Refining an antibody Fv against a halobacterial ester cyclase

A glutamate in the middle of an acidic helix sat at the heart of this site on an ester cyclase from Halobacteria. The antibody's heavy chain (HC) covered that helix, while its light chain (LC) lay mostly against nearby strands.

Target: MASTQQEQREAAQEISEAFVEAYNTGDTSLIEPVVTDDFVCHHHGAGVELHGASEYAGRIKEMRGAFSEFKMAEDILVVEGDLAAAQFSWGGTHDGPFQGIDPTNESVHTSSLCLMRMDDGKLDEMWIYSDTPGMLEQLGLEPRFGED

Starting Fv: VH: QVQLQQSDAELVKPGASVKISCKASGYTPPLSFIHWAKQKPEQGLEWIGYIITLLGTAKYNEKFKGKATLTADKSSSTAYMQLNSLTSEDSAVYFCKRGRYDHWGQGTTLTVSS VL: DIQMTQSPASLSVSVGETVTITCRASENLITALAWYQQKQGKSPQLLVYAASRLADGVPSRFSGSGSGTQYSLKINSLQSEDFGSYYCQHFLSGRGTFGGGTRLEIK

Co-folded model of the target and the binder:
């Protein structure tokens, strides 16, 4: 029981470290060894699913292309059984196109929450939730809710 | 609980090479980062680099490129650091660490003397 | 490279006093910072991770704080077993740059 929970926590920690390193360096080859063949990521804010390590590598490249000096860190990781929840802080300078938004040259520091499900020590499914209103405000785009 | 066991202390001559091992016992995740650090008696800790044991991929602090070579045995949960062209400046305790923060080896003391 | 400046380099204090050690970075660390205690002849031991989260088994008299480029480790009501060296470390880009260290001497 305790050794099994400890093993699940260690697996989640190494998955997180691999993703963070991939984001921070651009080395997307770190993703394949820590995900299952059937890995799916649900990005709620973008309304897309990313299937497999190769498609997720595209998301990493998109983020690093949109934000120079990109940084990501794990703030907290909670693990129960094969489920993990993690908050990641990230930031950079918005000097590339991002989701239809032209570069603003503003800096951002924001966070995302991820729910992760593991299968035999590898990440099988992930849900990403981001503070999009907060990020847009930092970019100077201040979309007011209810405004056109 | 993960334990990291490093090889025994070494006494070597200037100009030689030495290879320090770091063996993990217990559970090994599909991908593991093994970090290495140097500590001289009157100085603080310096990060040397890491190796990703499954992939054999290493990343180095620029200061240690050419001095340190990191390798791993993919089947045995053992990482290695080779130090080349030893001088008295390489005399230190060398630590390995698995993961981000709390799985440190016991340290390996290297003494380089004429 | 992210430069790390840790202060003070050494400090002599009495048991029961409150100690604050600081670490400043040349860039925003976005809370990717840990604090370690090291006793002479031993491996470093984690005290704080993610800037402010106590590691398991660390007494509550230790606390970490800070964000951006400035971080602190505070020890309330210092105990005799708290002497030794203290280091901050960042974890961005997989490089583990350490602060210069603080030697805490009990008098």
């Amino acid at each position: 029981m305790a050794s099994t929970q400890q093993e699940q926590r260690e697996a989640a920690q190494e998955i997180s470290e691999a993703f963070v390193e991939a984001y921070n360096t651009g080395d997307t080859s770190l993703i394949e060894p820590v995900v299952t063949d059937d890995f799916v990521c649900h990005h709620h804010g973008a309304g897309v699913e990313l299937h497999g390590a190769s498609e997720y590598a595209g998301r990493i490249k998109e983020m690093r292309g949109a934000f120079s000096e990109f940084k990501m860190a794990e703030d907290i990781l909670v693990v129960e059984g094969d489920l993990a929840a993690a908050q990641f802080s990230w930031g950079g300078t918005h000097d590339g196109p991002f989701q239809g938004i032209d570069p603003t040259n503003e800096s951002v520091h924001t966070s995302s929450l991820c729910l992760m499900r593991m299968d035999d020590g590898k990440l099988d499914e992930m849900w990403i939730y981001s503070d999009t209103p907060g990020m847009l405000e930092q970019l100077g785009l201040e979309p007011r809710f209810g405004e056109d | 609980q993960v334990q990291l066991q490093q090889s025994d202390a070494e006494l070597v001559k200037p100009g030689a090479s030495v290879k320090i091992s770091c063996k993990a016992s217990g559970y090994t995740p599909p991908l593991s980062f093994i970090h290495w650090a140097k500590q001289k008696p009157e100085q603080g800790l310096e990060w040397i680099g890491y190796i990703i044991t499954l992939l054999g991929t290493a990343k180095y602090n620029e200061k240690f490129k050419g001095k340190a070579t990191l390798t791993a045995d993919k089947s045995s949960s053992t990482a290695y650091m080779q130090l080349n062209s030893l001088t008295s400046e390489d005399s230190a305790v060398y630590f390995c660490k698995r993961g981000r923060y709390d799985h440190w080896g016991q340290g390996t003391t290297l003494t380089v003397s004429s | 490279d992210i430069q790390m400046t840790q202060s003070p380099a050494s400090l002599s204090v009495s048991v029961g006093e409150t100690v604050t050690i600081t670490c400043r970075a040349s860039e925003n660390l976005i809370t990717a910072l840990a604090w370690y205690q090291q006793k002479q002849g031993k491996s470093p031991q984690l005290l704080v991770y993610a800037a402010s989260r106590l590691a398991d088994g660390v007494p509550s008299r230790f606390s970490g704080s800070g964000s951006g480029t400035q971080y602190s480790l505070k020890i309330n009501s210092l105990q005799s077993e708290d002497f030794g060296s203290y280091y901050c470390q960042h974890f961005l880009s997989g490089r583990g740059t350490f602060g210069g260290g603080t030697r805490l001497e009990i008098k």

Every structure was predicted, and every outcome came from comparing modelled interfaces rather than from measurement. Numbering runs sequentially along each chain, not by an antibody scheme.

1. The first replacement was HC Asp102 to Glu, at a CDR-H3 position with no lasting target contact. Predicted binding was essentially unchanged, so the starting design remained the incumbent. The longer acid still found no partner, and contacts gained elsewhere, including HC Tyr27 against target Ala2, brought no clear benefit.

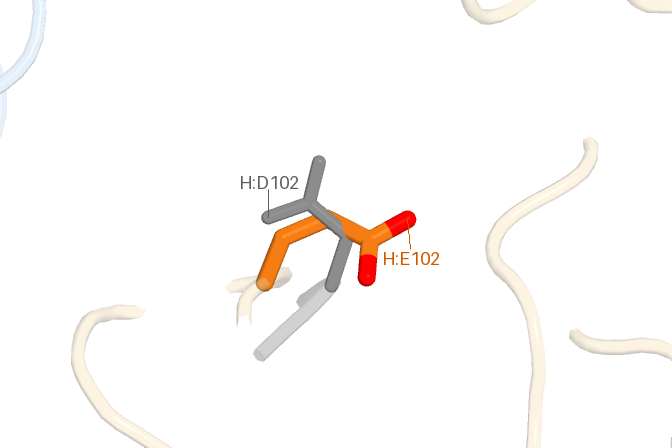
HC Asp102 to Glu, with the old side chain gray and the new one orange; target residues, otherwise blue, are too distant to appear. Throughout, dashed lines are the polar contacts of just the one model drawn; some don't hold up in repeat predictions, and the text doesn't count them.

2. LC Ile30 to Leu altered a CDR-L1 residue that rested on target Lys71, Met72, Ala73 and His109. The variant came out far ahead in the prediction and became the incumbent. Leucine stayed on target residues 71 to 73 and met Ser89 in place of His109, while LC Thr31 gained a hydrogen bond to the backbone of target Glu74. Since the two side chains are isomers, shape was the likely cause: branching farther from the backbone may have let the loop settle against the strands.

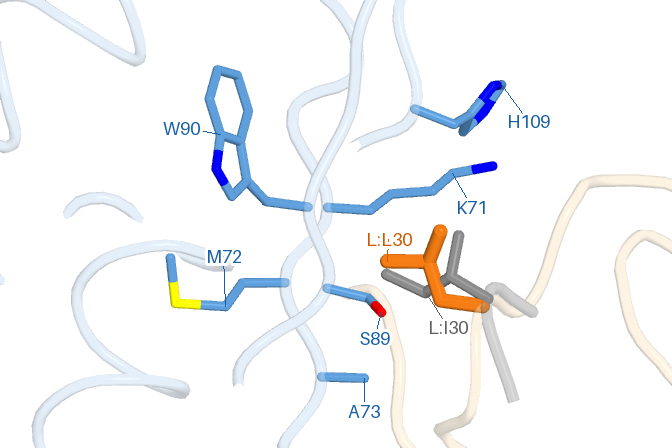
LC Ile30 to Leu, with target Lys71, Met72, Ala73, Ser89, Trp90 and His109.

3. In CDR-L3, LC Ser93 to Gly removed a side chain that had no regular partner on the target. The prediction put it level with the incumbent, which stayed. Glycine only grazed target Asn24, apparently too lightly to matter.

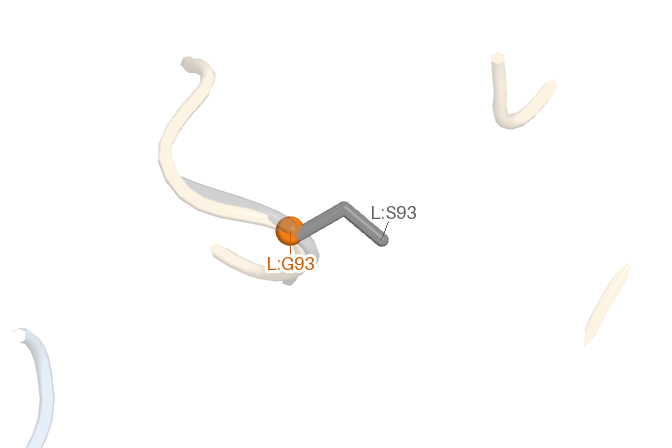
LC Ser93 to Gly, with no target residue near enough to draw.

4. This round paired HC Ser32 to Asn with LC Ser93 to Gly. The HC serine, in CDR-H1, had hydrogen-bonded through its backbone to target Glu14, while the LC serine had no partner. Predicted binding was stronger, and both replacements were kept. Asparagine preserved the backbone bond, and glycine brushed target Asn24 and Thr25. HC Phe33 also gained packing against target Glu14, and HC Arg100 a hydrogen bond to target Ser16. Because the glycine alone had been neutral, asparagine probably contributed, by itself or jointly, perhaps by adjusting how the loops met the helix.

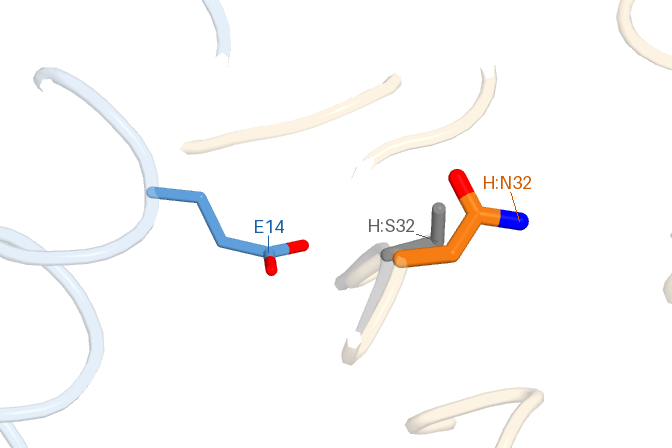
HC Ser32 to Asn beside target Glu14.

5. HC Asp102 to Glu was tried on the new incumbent, where the aspartate still stood clear of the target. The two designs were about even in the prediction, and aspartate stayed. Glutamate again made no lasting contact.

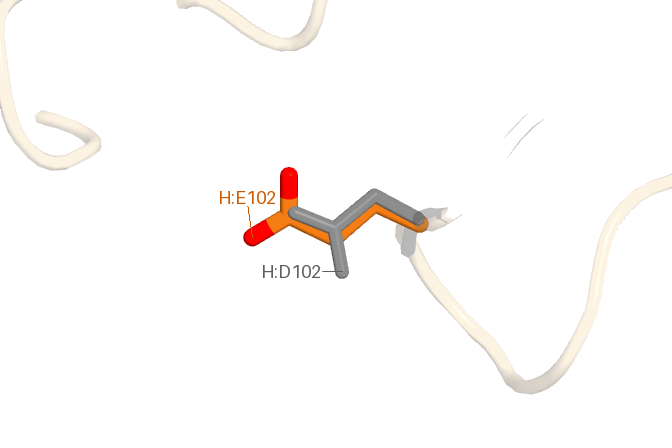
HC Asp102 to Glu, with no target residue in drawing range.

6. HC Pro29 to Ser, HC Phe33 to Tyr and HC Arg98 to Ser came together. In CDR-H1, the proline had leaned on target Glu14 and the phenylalanine on target Glu14, Glu17 and Ala18. The CDR-H3 arginine had formed a salt bridge with target Glu10. This variant fell far behind in the prediction and was dropped. It could not be placed reliably on the target, so its contacts were unknown. Lost charge pairing, a looser loop or a crowded hydroxyl could each have contributed.

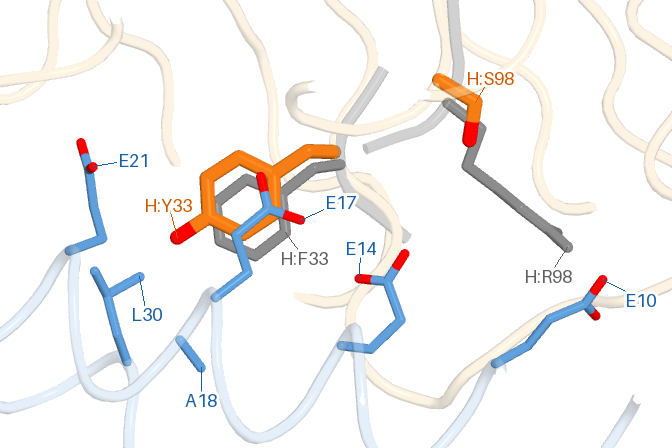
HC Phe33 to Tyr and HC Arg98 to Ser, with target Glu10, Glu14, Glu17, Ala18, Glu21 and Leu30.

7. Next came HC Leu31 to Thr, HC Gly99 to Met and LC Gly93 to Arg. The CDR-H1 leucine had packed against target Glu14, Pro33 and Val34, with a backbone hydrogen bond to that glutamate. HC Gly99 had skimmed target Glu17, and LC Gly93 target Asn24 and Thr25. Predicted binding was much weaker, and the incumbent held. Threonine kept the same neighbours, methionine lay against target Glu17, and arginine formed a salt bridge with target Glu69 but approached the positive target Lys71. HC Arg100 lost its bond to target Ser16. Repulsion or poorer hydrophobic cover may have outweighed the new contacts, though no replacement was tested separately.

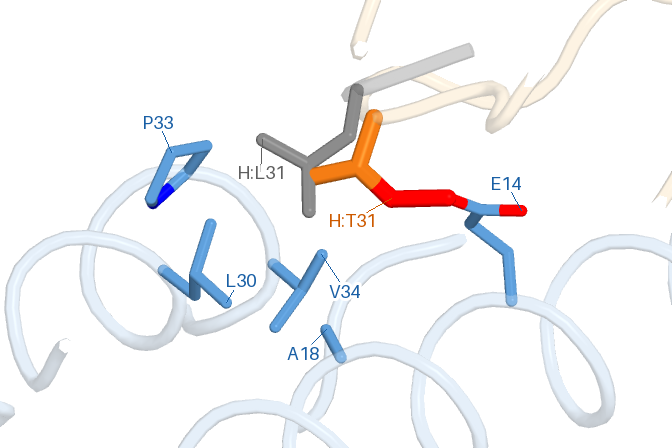
HC Leu31 to Thr among target Glu14, Ala18, Leu30, Pro33 and Val34.

8. LC Phe91 to Tyr added a hydroxyl to a CDR-L3 ring that did not engage the target. The prediction hardly moved, so phenylalanine remained. Tyrosine found no partner either. HC Lys59 gained a salt bridge with target Glu21 while HC Arg100 lost its bond to target Ser16, changes that may have cancelled out.

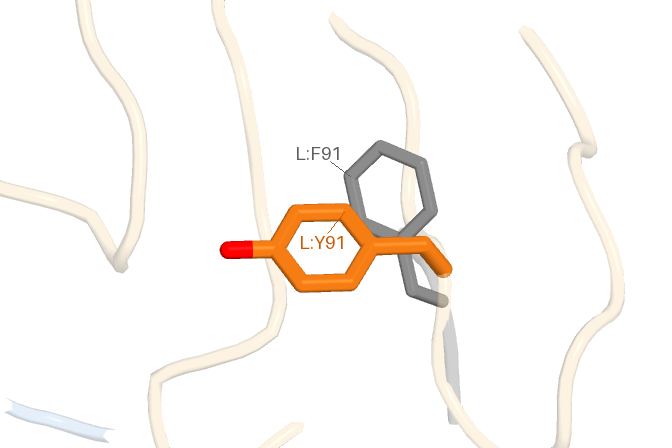
LC Phe91 to Tyr, with no target residue close enough to show.

9. HC Thr28 to Ile changed a CDR-H1 position with no persistent target contact. It roughly tied with the incumbent in the prediction and was not kept. Although HC Tyr27 picked up target Ala11, isoleucine itself apparently had no target surface to bury against.

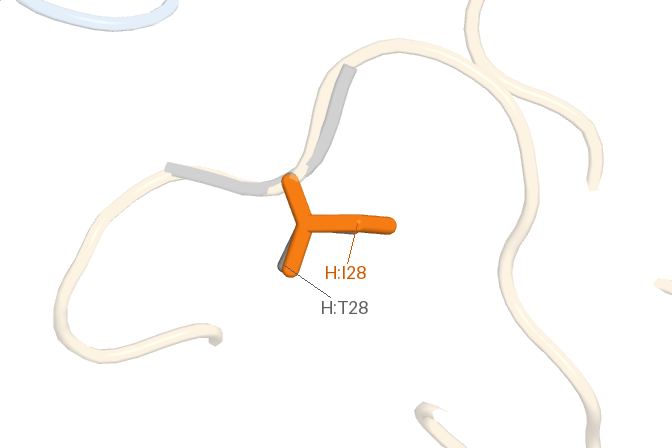
HC Thr28 to Ile, with the target too far away to draw.

10. This round combined HC Leu31 to Phe, HC Gly99 to Ala and LC Gly94 to Gln. The leucine had sat against target Glu14, Pro33 and Val34. HC Gly99 had lightly touched target Glu17, and LC Gly94 target Glu21 and Thr25. Much weaker predicted binding ruled the set out. Phenylalanine packed against target Ala18, Pro33 and Val34, alanine still only grazed the target, and glutamine found no partner. Despite some gains elsewhere, the backbone bonds from HC positions 31 and 32 to target Glu14 both vanished. The larger ring may have displaced the loop, but either lost glycine could also have mattered.

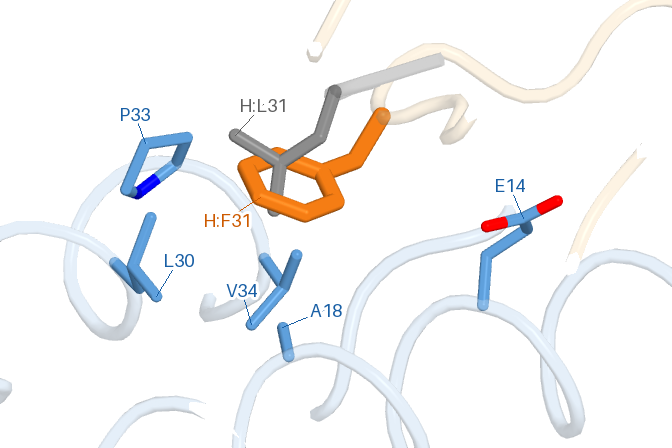
HC Leu31 to Phe among target Glu14, Ala18, Leu30, Pro33 and Val34.

11. HC Tyr27 to Asn and HC His35 to Arg, both in CDR-H1, accompanied LC Leu30 to Phe. The tyrosine had lain along target Glu7 and Glu10, and the histidine had just reached target Glu17. The leucine had nestled among target Lys71, Met72, Ala73, Ser89 and His109. The variant came out far behind in the prediction and was discarded. No dependable binding arrangement emerged, so crowding by the larger side chains and loss of the tyrosine's packing were only possible explanations.

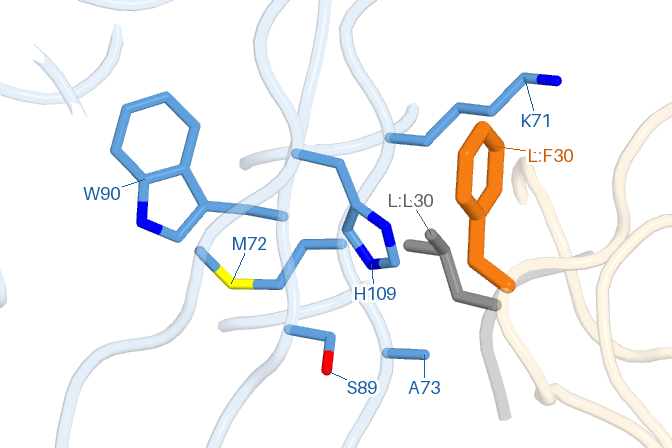
LC Leu30 to Phe, laid onto the earlier design's pose, with target Lys71, Met72, Ala73, Ser89, Trp90 and His109.

12. HC Ile52 to Val and HC Leu54 to Ala, in CDR-H2, were joined by LC Gly96 to Ser in CDR-L3. The isoleucine had brushed target Leu30, the leucine had rested on target Pro33, and the glycine had no stable contact. The combination came out ahead in the prediction and became the incumbent. Valine still only brushed its neighbour, and neither alanine nor serine engaged the target. However, HC Leu31 and Phe33 now packed against target Leu30, and HC Lys59 against target Thr25. A slimmer CDR-H2 may have let these residues move closer, though the serine's share could not be separated.

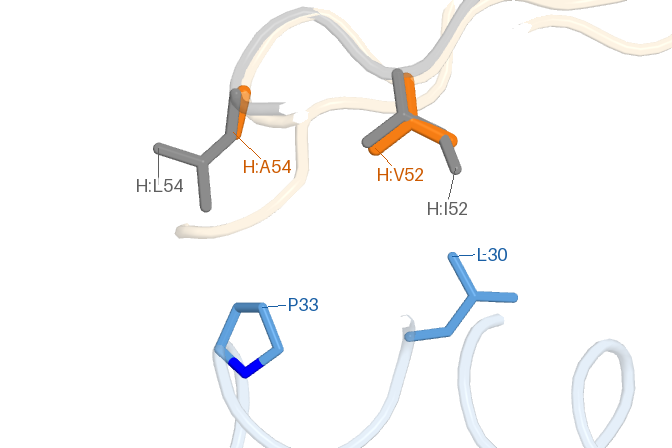
HC Ile52 to Val and HC Leu54 to Ala, with target Leu30 and Pro33.

13. HC Arg100 to Lys changed a CDR-H3 residue that packed against target Glu17, bonded to it through the backbone and formed a salt bridge with target Glu74. Predicted binding stayed about the same, and arginine was retained. Lysine kept only the packing. LC Asn28 gained a hydrogen bond to target His109 as LC Leu30 lost touch with that histidine. The salt bridge was apparently either dispensable or compensated for.

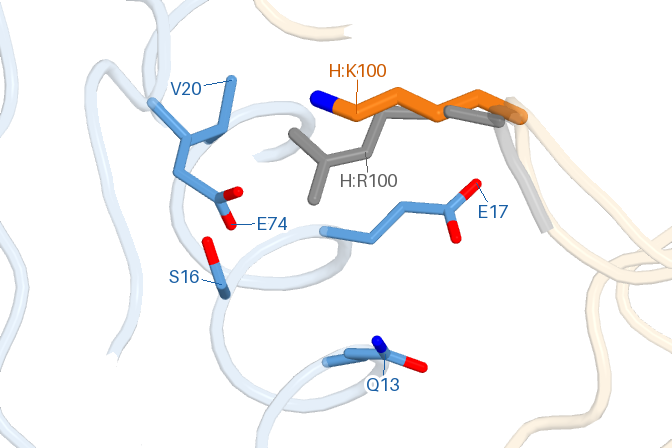
HC Arg100 to Lys, with target Gln13, Ser16, Glu17, Val20 and Glu74.

14. HC Thr53 to Ile, in CDR-H2, was combined with HC Arg100 to Lys and LC Phe91 to Tyr. Of the old residues, only the arginine had engaged the target, at Glu17 and Glu74. Neither design led clearly in the prediction, so the incumbent stood. Lysine barely reached those glutamates, and the other new residues made no lasting contact. HC His35 also lost a hydrogen bond to target Glu17, so the contacts did not readily explain the tie.

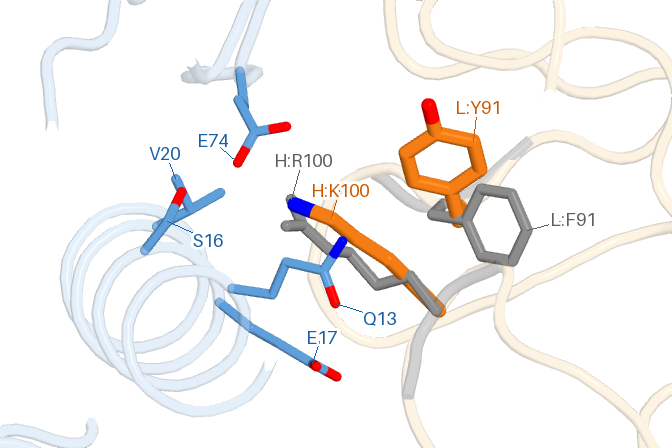
HC Arg100 to Lys and LC Phe91 to Tyr, with target Gln13, Ser16, Glu17, Val20 and Glu74.

The best design was the one from round 12, with far stronger predicted binding than the start and a confidently modelled interface. It carried HC Asn32, Val52 and Ala54, together with LC Leu30, Gly93 and Ser96.

Final Fv: VH: QVQLQQSDAELVKPGASVKISCKASGYTPPLNFIHWAKQKPEQGLEWIGYIVTALGTAKYNEKFKGKATLTADKSSSTAYMQLNSLTSEDSAVYFCKRGRYDHWGQGTTLTVSS VL: DIQMTQSPASLSVSVGETVTITCRASENLLTALAWYQQKQGKSPQLLVYAASRLADGVPSRFSGSGSGTQYSLKINSLQSEDFGSYYCQHFLGGRSTFGGGTRLEIK

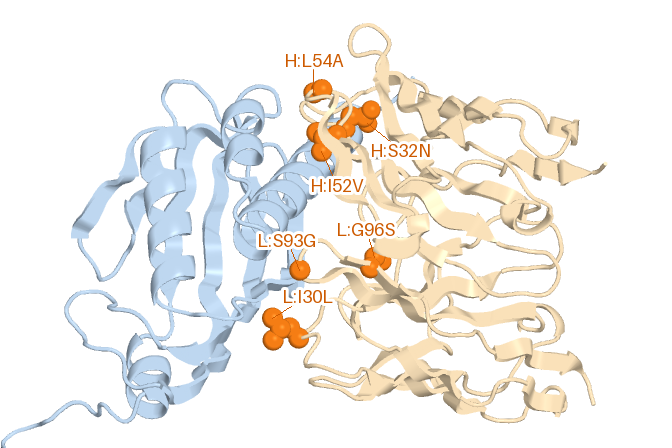
The final complex, with the target pale blue, the binder pale orange and side chains that differ from the start as orange spheres.

Against this target, the predictions most clearly favored leucine over isoleucine at LC 30, on the strand patch around target Ala73 and Ser89. Polar partners flanked it, with LC Glu27 pairing with target Lys71 and LC Thr31 bonding to target Glu74 and Asp75.

On the helical side, they favored designs with aliphatic HC Leu31 and aromatic HC Phe33 together covering target Ala18, Leu30, Pro33 and Val34, with smaller residues at HC 52 and 54. The target's glutamates were met by positive charge or hydrogen bond donors: Glu10 by HC Arg98, Glu14 by the CDR-H1 backbone, Glu17 by HC His35 and Glu21 by HC Tyr50. HC 100 accepted either arginine or lysine.

The predictions disfavored combinations that put an aromatic ring at LC 30 or HC 31, made HC 31 polar, enlarged HC Gly99 or removed the charge at HC 98, although none of those changes was isolated. Single replacements away from the interface, at HC 28, HC 102 and LC 91, offered no predicted gain.